# Antibody Fv design against a KTSC domain-containing protein from Betaproteobacteria

Target: MRAHIPGIAIALTVGITGAAQAETVNVKYRGVLDLAPFQCESINRSSLVTRVCYDRKEQYMVIGLQGTYYHYCEIDAGTVSALRGAESMGRFYNSNIKGRFDCRTNRVPTYT

Starting Fv, numbered sequentially along each chain: VH: QVQLVESGGGVVQPGRSLRLSCAASGFTFSDYDMHWVRQTTGKGLEWVAIITDDGDLQYYADSVKGRLTISRDNSKNTLYLQMNSLRVEDTALYYCARASIKGHGPPHLLDIWGQGTMVTVSS VL: DIQMTQSPSTLSASVGDRVTITCRASQSVGSFLAWYQQKPGKAPNLLIYKASTLQSGVPSRFSGSGSGTEFTLTISSLQPDDFATYYCQQNRKRATFGQGTRVEIK

Here is the predicted structure of the unmutated complex.
Amino acid sequence: MRAHIPGIAIALTVGITGAAQAETVNVKYRGVLDLAPFQCESINRSSLVTRVCYDRKEQYMVIGLQGTYYHYCEIDAGTVSALRGAESMGRFYNSNIKGRFDCRTNRVPTYT
Amino acid sequence: QVQLVESGGGVVQPGRSLRLSCAASGFTFSDYDMHWVRQTTGKGLEWVAIITDDGDLQYYADSVKGRLTISRDNSKNTLYLQMNSLRVEDTALYYCARASIKGHGPPHLLDIWGQGTMVTVSS
Amino acid sequence: DIQMTQSPSTLSASVGDRVTITCRASQSVGSFLAWYQQKPGKAPNLLIYKASTLQSGVPSRFSGSGSGTEFTLTISSLQPDDFATYYCQQNRKRATFGQGTRVEIK
């Protein structure tokens, strides 16, 4: 056991995301949310949108807007895909998502 | 102490208007979504409307959409319900209520209620 | 909308009794269920949220259980202050309330 695998056995444990620390974010009007069910994309090309996380099975999106996270419910994958592909993500959000898919009137996922 | 006080109820004829007010104190009003809920002996408790903490978005029950309007003035710590084209079925005790923001934000969790103001619509 | 149905509609009980009230949802609400207590001439008070979490200041004789479509409010030893009407409310979507269960003195 002396073969101190220099960081590499650690590589076995490395990415090893074995620490399995679930990433969490604080979602406005929801509280702390585990991102494990989501497929997340960091956004660097928008001044408003900083991150998009989507749970396709639950149709549930969590979106970072200037560092504050918001949630949207019963939002279809097509709308999320259109947001991700929009020329202006901020304009698309304000025109097509804000005021729609609101979790105050749409079904929230059970894990929330 | 946290308090909500409704006012503006009364007896009116069908088709008329009323404006309800709800005065908030003892908490930072602008941090909270606010609701109206009404109660009758026949139908029990019925949610009416919600307005977001900044006043930007409003949502209504289908039974009142287009006739009742929720609004707020955060500088005056006051919630409003404008009631137009009133019907007999709008007769109820109207409560304002504060949405909870305690971390596990299920929508429509109402932790503080006022005592209500009575609206009676009859000829 | 999600319909909420309580049973029984009225319940007569004595001080010290164990009281159980049930609430059924027309479709799953997960754990997004709250219980309110209302005394005559007063506003509702939040007792329990997220099916089983007691609101601050609520006596420990109150408990909630269930998930999905079936939920129970239990008062382990009824006190004079507990004679009231109890409402369940789902908040998985826009709020809807049960019709209420009136707990009155036997």
């Amino acid at each position: 056991m002396r073969a101190h695998i220099p960081g590499i056995a650690i590589a076995l444990t490395v990415g090893i995301t074995g620490a399995a620390q679930a990433e969490t974010v604080n979602v406005k009007y929801r509280g702390v949310l585990d991102l494990a069910p989501f497929q997340c994309e960091s956004i660097n090309r928008s001044s408003l949108v900083t991150r998009v996380c989507y749970d396709r099975k639950e149709q549930y999106m969590v979106i970072g807007l200037q560092g504050t996270y918001y949630h949207y419910c019963e939002i279809d994958a097509g709308t999320v895909s259109a947001l991700r592909g929009a020329e202006s993500m901020g304009r698309f959000y304000n025109s097509n998502i804000k005021g729609r898919f609101d979790c105050r009137t749409n079904r929230v996922p059970t894990y929330t | 102490q946290v308090q909500l006080v409704e006012s503006g109820g009364g007896v009116v004829q069908p088709g008329r208007s009323l404006r309800l007010s709800c005065a908030a104190s003892g908490f930072t009003f602008s941090d909270y979504d606010m609701h109206w809920v009404r109660q009758t002996t026949g139908k029990g408790l019925e949610w009416v409307a919600i307005i977001t903490d900044d006043g930007d978005l409003q949502y209504y029950a289908d039974s009142v959409k287009g006739r009742l309007t929720i609004s707020r003035d955060n500088s005056k710590n006051t919630l409003y319900l404008q009631m137009n084209s009133l019907r007999v079925e709008d007769t109820a005790l109207y409560y304002c209520a504060r949405a909870s923001i305690k971390g596990h934000g299920p929508p429509h969790l109402l932790d503080i209620w006022g005592q209500g103001t009575m609206v009676t619509v009859s000829s | 909308d999600i319909q909420m149905t309580q049973s029984p509609s009225t319940l007569s009980a004595s001080v010290g009794d164990r009281v159980t009230i049930t609430c059924r949802a027309s479709q799953s609400v997960g754990s997004f269920l709250a219980w309110y207590q209302q005394k005559p001439g007063k506003a509702p008070n939040l007792l329990i949220y997220k099916a089983s979490t007691l609101q601050s200041g609520v006596p420990s004789r109150f408990s909630g259980s269930g998930s999905g479509t079936e939920f129970t409010l239990t008062i382990s030893s009824l006190q004079p202050d507990d004679f009231a009407t109890y409402y369940c409310q789902q908040n998985r979507k826009r709020a809807t309330f049960g019709q209420g269960t009136r707990v009155e003195i036997k």

Nothing here was measured: every structure and outcome came from computational prediction.

## Step 1: aspartate in place of Leu57, leucine in place of Ser100 and arginine in place of Lys102 (heavy-chain)

These replacements were predicted to be very harmful and were discarded. Heavy-chain Leu57, in CDR-H2, had rested against target Gly99, while the two CDR-H3 positions had no stable contacts. The variant could not be placed reliably on the target. Aspartate might have been repelled by nearby target Asp102, but its effect was not isolated.

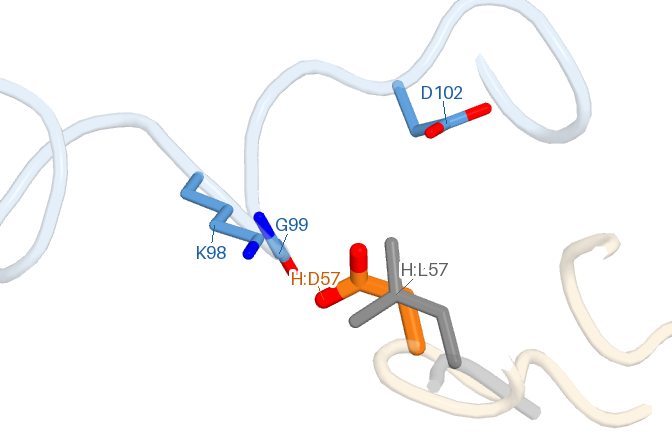
Aspartate in place of heavy-chain Leu57 near target Lys98, Gly99 and Asp102, with the old side chain gray, the new one orange and target residues blue. Throughout, dashed lines are the polar contacts of just the one model drawn; the text counts only contacts that most of the models share.

## Step 2: methionine in place of Val29 and leucine in place of Phe32 (light-chain)

This CDR-L1 pair was predicted to be helpful and entered the parent sequence. Light-chain position 29 made no lasting contact before or after. At position 32, phenylalanine had lain against target Val108 and Thr110, whereas the smaller leucine met target Thr112.

Light-chain Arg92 gained a salt bridge to target Glu58, and light-chain Arg94 settled against target Thr105, though heavy-chain Asp56 lost its bridge to target Lys98. The light chain may have seated better, through either replacement.

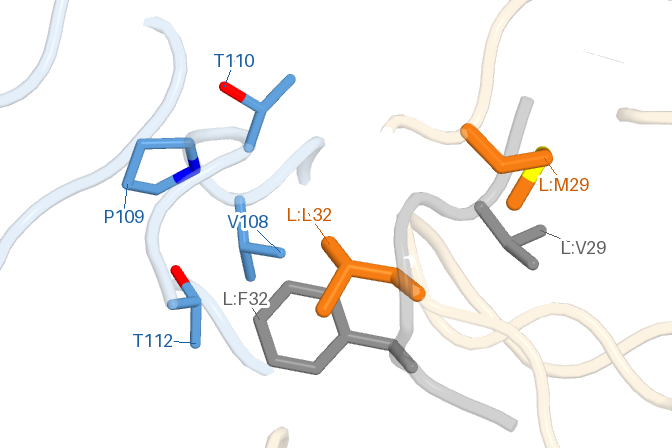
Leucine in place of light-chain Phe32 and methionine in place of Val29, with target Val108, Pro109, Thr110 and Thr112.

## Step 3: glutamate in place of Asp56 and threonine in place of Ala99 (heavy-chain), tyrosine in place of Lys93 (light-chain)

Predicted to be helpful, all three were carried forward. Neither heavy-chain position held a steady contact in either form. In CDR-L3, Lys93 had leaned on target Arg107, while tyrosine spread across target Thr105, Asn106 and Arg107. A broad, uncharged ring could suit that stretch, although it was not tested alone.

Hydrogen bonds also formed from heavy-chain His104 to the backbone of target Val32 and from light-chain Gln27 to target Arg107. Light-chain Arg92 moved away from the like-charged target Arg107 but lost its salt bridge.

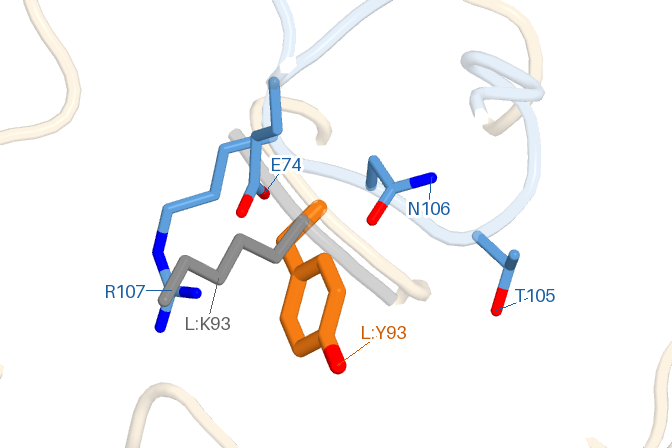
Tyrosine in place of light-chain Lys93, with target Glu74, Thr105, Asn106 and Arg107.

## Step 4: asparagine in place of Leu57 (heavy-chain)

This replacement was predicted to be harmless, with no real gain, so the parent sequence stood. Leucine by now only grazed target Asp102, and asparagine brushed target Gly99 and Asp102. With so little contact, exchanging a greasy side chain for a similarly sized polar one probably mattered little.

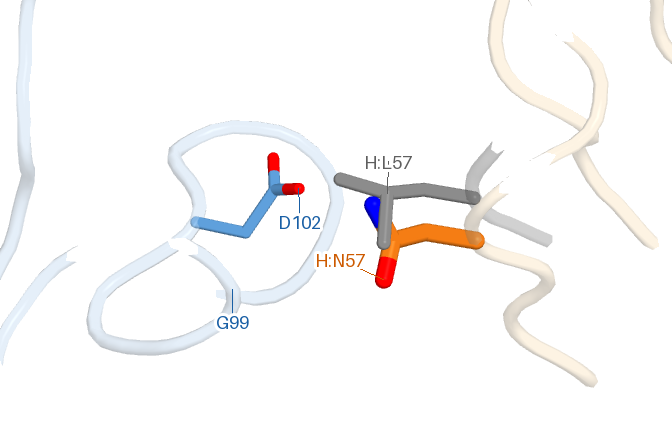
Asparagine in place of heavy-chain Leu57, beside target Gly99 and Asp102.

## Step 5: threonine in place of Tyr59, tryptophan in place of Ile101 and glutamate in place of His104 (heavy-chain)

The combination was predicted to be harmful and was dropped. Tyr59, in CDR-H2, had hydrogen-bonded to target Asp102 and lain against that residue, Arg104 and Thr105. Threonine, apparently too short to span them, kept only target Thr105.

In CDR-H3, His104 had gripped target Val32, whereas glutamate merely skimmed target Arg30 and Gly31. Heavy-chain position 101 stayed out of steady contact. Either set of lost contacts could have explained the decline.

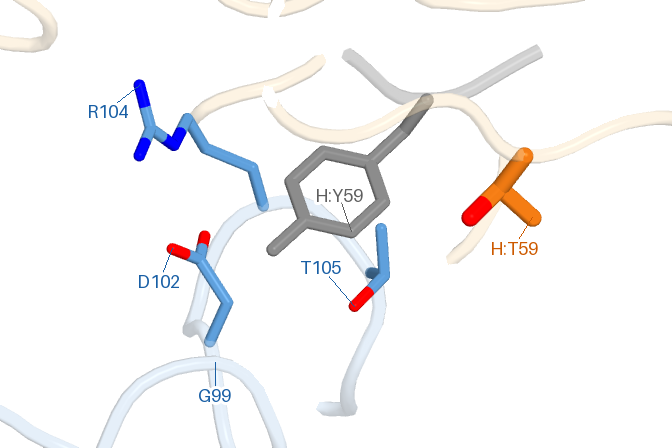
Threonine in place of heavy-chain Tyr59, with target Gly99, Asp102, Arg104 and Thr105.

## Step 6: arginine in place of Pro106 (heavy-chain), lysine in place of Tyr93 (light-chain)

Together these were predicted to be harmful, leaving the parent sequence unchanged. Pro106, in CDR-H3, had no regular partner, and arginine reached the backbone of target Thr112. Light-chain Lys93, however, retained only target Arg107 from the tyrosine's footprint.

Both hydrogen bonds gained in step 3 vanished, as did one from light-chain Arg92 to the backbone of target Val108. Those losses may have outweighed the new bond.

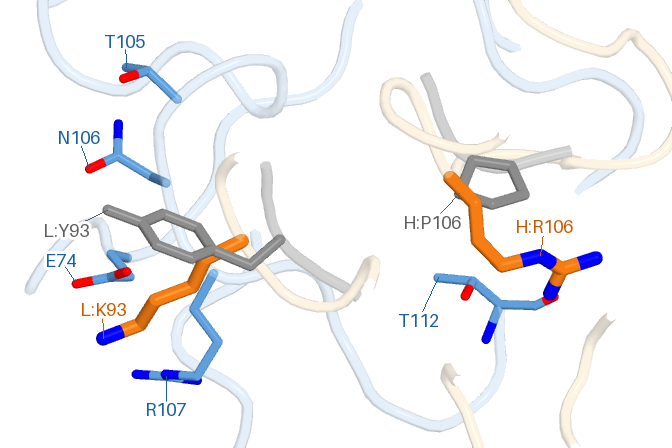
Lysine in place of light-chain Tyr93 and arginine in place of heavy-chain Pro106, with target Glu74, Thr105, Asn106, Arg107 and Thr112.

## Step 7: tyrosines in place of Thr52 and Asp53 (heavy-chain) and Leu32 (light-chain)

The three tyrosines were predicted to be severely harmful and were not kept. In CDR-H2, Thr52 had sat against target Arg104 and Asp53 had hydrogen-bonded to target Tyr29, while light-chain Leu32 touched target Thr110. No dependable complex emerged. Large rings may have crowded sites that fitted smaller residues.

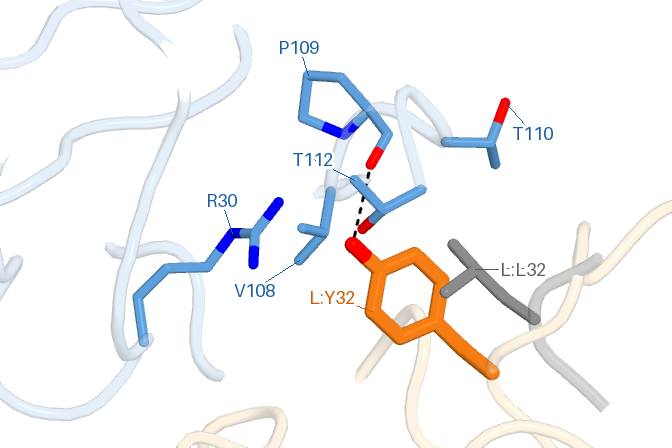
Tyrosine in place of light-chain Leu32, with target Arg30, Val108, Pro109, Thr110 and Thr112.

## Step 8: threonine in place of Tyr59 (heavy-chain), glutamine in place of Gly30 (light-chain)

This pair was predicted to be very harmful and was set aside. The binding arrangement became uncertain. As in step 5, heavy-chain Tyr59 was no longer there to bond with target Asp102. Light-chain Gly30 had only grazed target Thr110, but adding a side chain could also have strained CDR-L1.

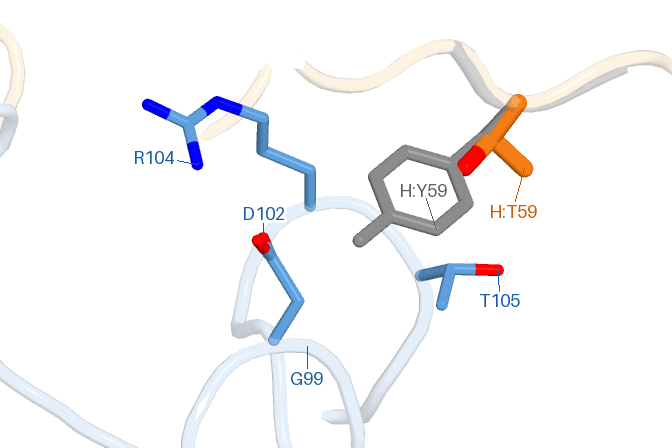
Threonine in place of heavy-chain Tyr59, overlaid on the parent complex, with target Gly99, Asp102, Arg104 and Thr105.

## Step 9: methionine in place of Asn91 (light-chain)

Predicted to be harmless but no improvement, this CDR-L3 replacement was not adopted. Both side chains made only glancing contact with target Val108. Light-chain Arg92 regained its salt bridge to target Glu58 while heavy-chain His104 lost its hydrogen bond to target Val32, perhaps an even trade.

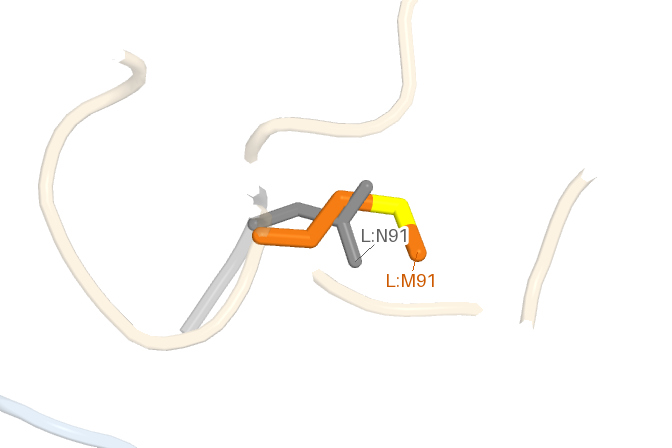
Methionine in place of light-chain Asn91, with no target residue close enough to draw.

## Step 10: leucine in place of Gly105 and lysine in place of Pro107 (heavy-chain), tryptophan in place of Ser31 (light-chain)

These were predicted to be strongly harmful, and the parent sequence stayed. In CDR-H3, Gly105 had made a backbone-to-backbone hydrogen bond with target Arg30, and Pro107 had rested on target Arg104. Light-chain Ser31 had just reached target Thr110.

The variant had no trustworthy placement. Glycine permits unusual backbone angles and proline restricts them, so losing both may have reshaped the loop. Lysine could also have been repelled by target Arg104.

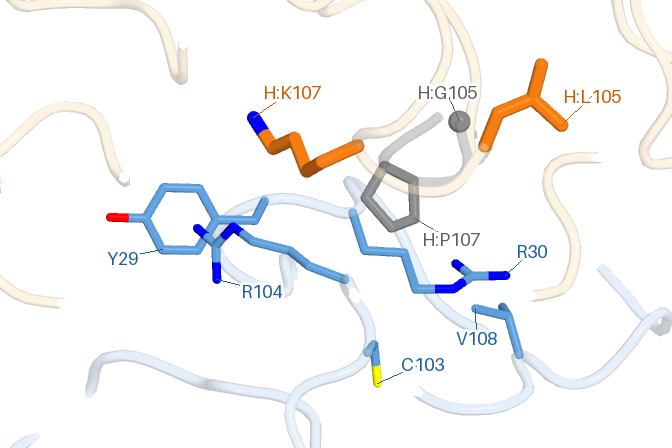
Lysine in place of heavy-chain Pro107 and leucine in place of Gly105, with target Tyr29, Arg30, Cys103, Arg104 and Val108.

## Step 11: glutamate in place of Asp53, asparagine in place of Tyr59 and arginine in place of Gly105 (heavy-chain)

This set was predicted to be harmful and was abandoned. Glutamate traded the aspartate's contacts with target Tyr29 for a salt bridge to target Arg104. Asparagine, like threonine earlier, held only target Thr105. Arginine found no steady partner, forfeiting the glycine's backbone bond to target Arg30.

Heavy-chain Ile50 also slipped off target Arg104. The new charge pairing seemingly could not pay for so much lost fit.

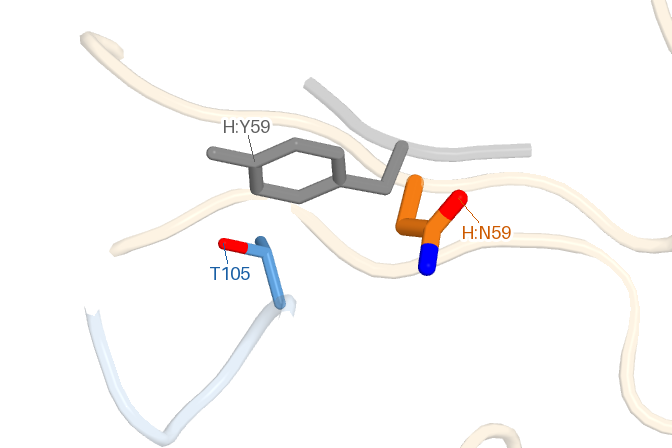
Asparagine in place of heavy-chain Tyr59 beside target Thr105, with the parent overlaid on the variant complex.

## Step 12: phenylalanine in place of Leu57 and glycine in place of His108 (heavy-chain), lysine in place of Tyr93 (light-chain)

This trio was predicted to be helpful and became the parent sequence. Where leucine had grazed target Asp102, phenylalanine lay against target Lys98 and Gly99. Flat rings can fit well over glycine and lysine's hydrocarbon stem. Neighboring heavy-chain Glu56 gained a salt bridge to target Lys98, and heavy-chain Pro107 met target Val108.

Glycine gave up the CDR-H3 histidine's hydrogen bond to the backbone of target Arg104, and light-chain Lys93 only brushed the surface that tyrosine had covered. The CDR-H2 gains may have compensated, or glycine may have let CDR-H3 settle differently.

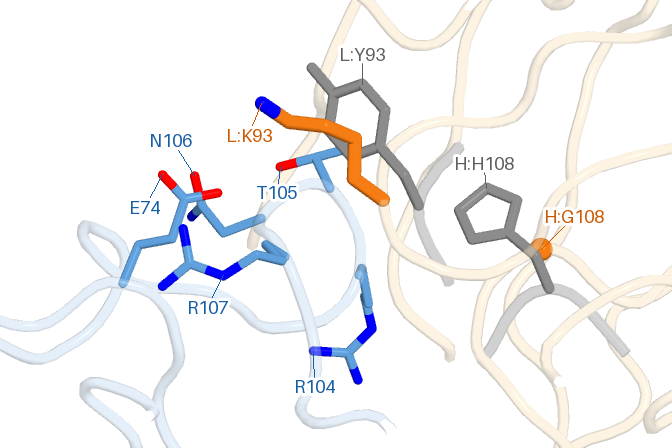
Lysine in place of light-chain Tyr93 and glycine in place of heavy-chain His108, with target Glu74, Arg104, Thr105, Asn106 and Arg107.

## Step 13: arginine in place of Pro106 (heavy-chain)

On its own, this replacement was predicted to be helpful and was retained. Proline had lacked a steady contact, but arginine lay along target Arg30 and hydrogen-bonded to its backbone, despite their like charges. Heavy-chain His104 came to rest on target Tyr29, and the backbone of heavy-chain Gly105 bonded to target His71.

In step 6, the same arginine had reached target Thr112 instead. Its value therefore seemed to depend on its surroundings, possibly on the glycine now at heavy-chain position 108.

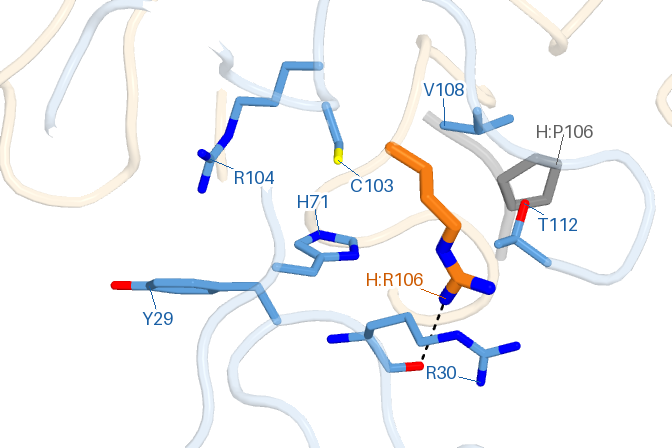
Arginine in place of heavy-chain Pro106, with the parent overlaid on the variant complex and target residues including Tyr29, Arg30 and His71.

## Step 14: serine in place of Ile50, phenylalanine in place of Gly105 and tryptophan in place of Arg106 (heavy-chain)

These replacements were predicted to be highly harmful and were rejected. Ile50, in CDR-H2, had supported target Arg104, while heavy-chain Gly105 and Arg106 had bonded to target His71 and Arg30. No convincing complex was found. Serine may have left a gap, and two adjacent aromatics may have overfilled the CDR-H3 tip.

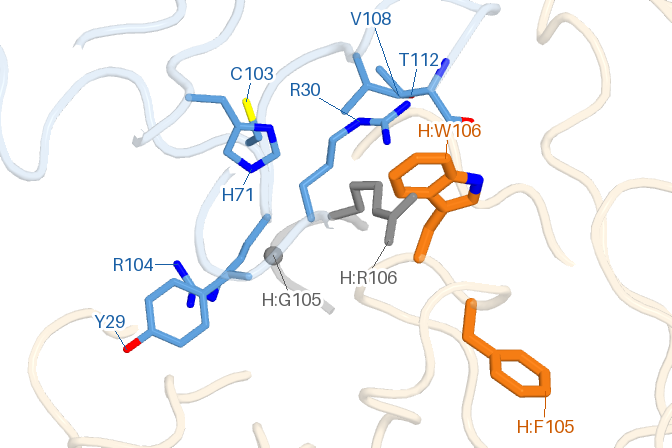
Tryptophan in place of heavy-chain Arg106 and phenylalanine in place of Gly105, overlaid on the parent complex, with target residues including Tyr29, Arg30 and His71.

## The resulting design and what the predictions favored

The best design came from step 13 and was predicted to be far better than the start, with a confidently modelled interface. It carried heavy-chain Glu56, Phe57, Thr99, Arg106 and Gly108, plus light-chain Met29 and Leu32.

Final Fv: VH: QVQLVESGGGVVQPGRSLRLSCAASGFTFSDYDMHWVRQTTGKGLEWVAIITDDGEFQYYADSVKGRLTISRDNSKNTLYLQMNSLRVEDTALYYCARTSIKGHGRPGLLDIWGQGTMVTVSS VL: DIQMTQSPSTLSASVGDRVTITCRASQSMGSLLAWYQQKPGKAPNLLIYKASTLQSGVPSRFSGSGSGTEFTLTISSLQPDDFATYYCQQNRKRATFGQGTRVEIK

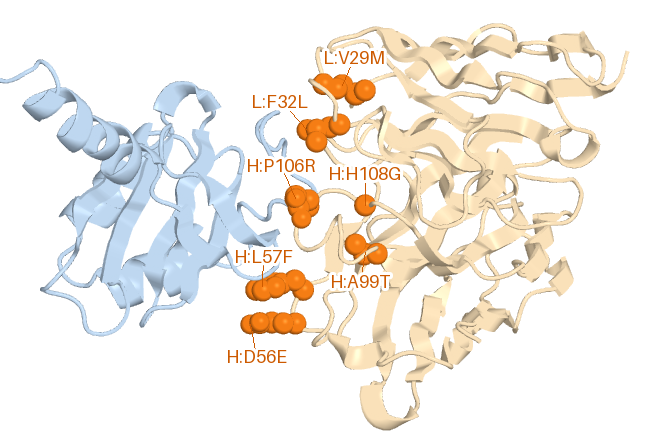
The whole final complex, with the target pale blue, the binder pale orange and side chains that differ from the start as orange spheres.

The predictions favored a binder built around the target's loop from Lys98 to Thr110. Target Arg104 was paired with an acid, heavy-chain Asp33, and flanked by the compact heavy-chain Ile50 and Thr52. Target Asp102 and Thr105 suited a long aromatic hydrogen-bond donor, heavy-chain Tyr59. Target Lys98 and Gly99 took an acid beside a ring, heavy-chain Glu56 and Phe57.

Backbone hydrogen bonds mattered too in the modelled complex. Light-chain Arg92 and Arg94 made them with target Val108 and Thr105, the former also bridging to target Glu58. At target Arg30 and His71, the predictions favored glycine at heavy-chain position 105 followed by a long, hydrogen-bonding arginine, with heavy-chain Pro107 resting on target Val108.

The predictions argued against shortening heavy-chain Tyr59, giving heavy-chain Gly105 a side chain, or adding several bulky residues at close contacts. Every such variant fared worse, though each also carried other replacements that could have shared the blame.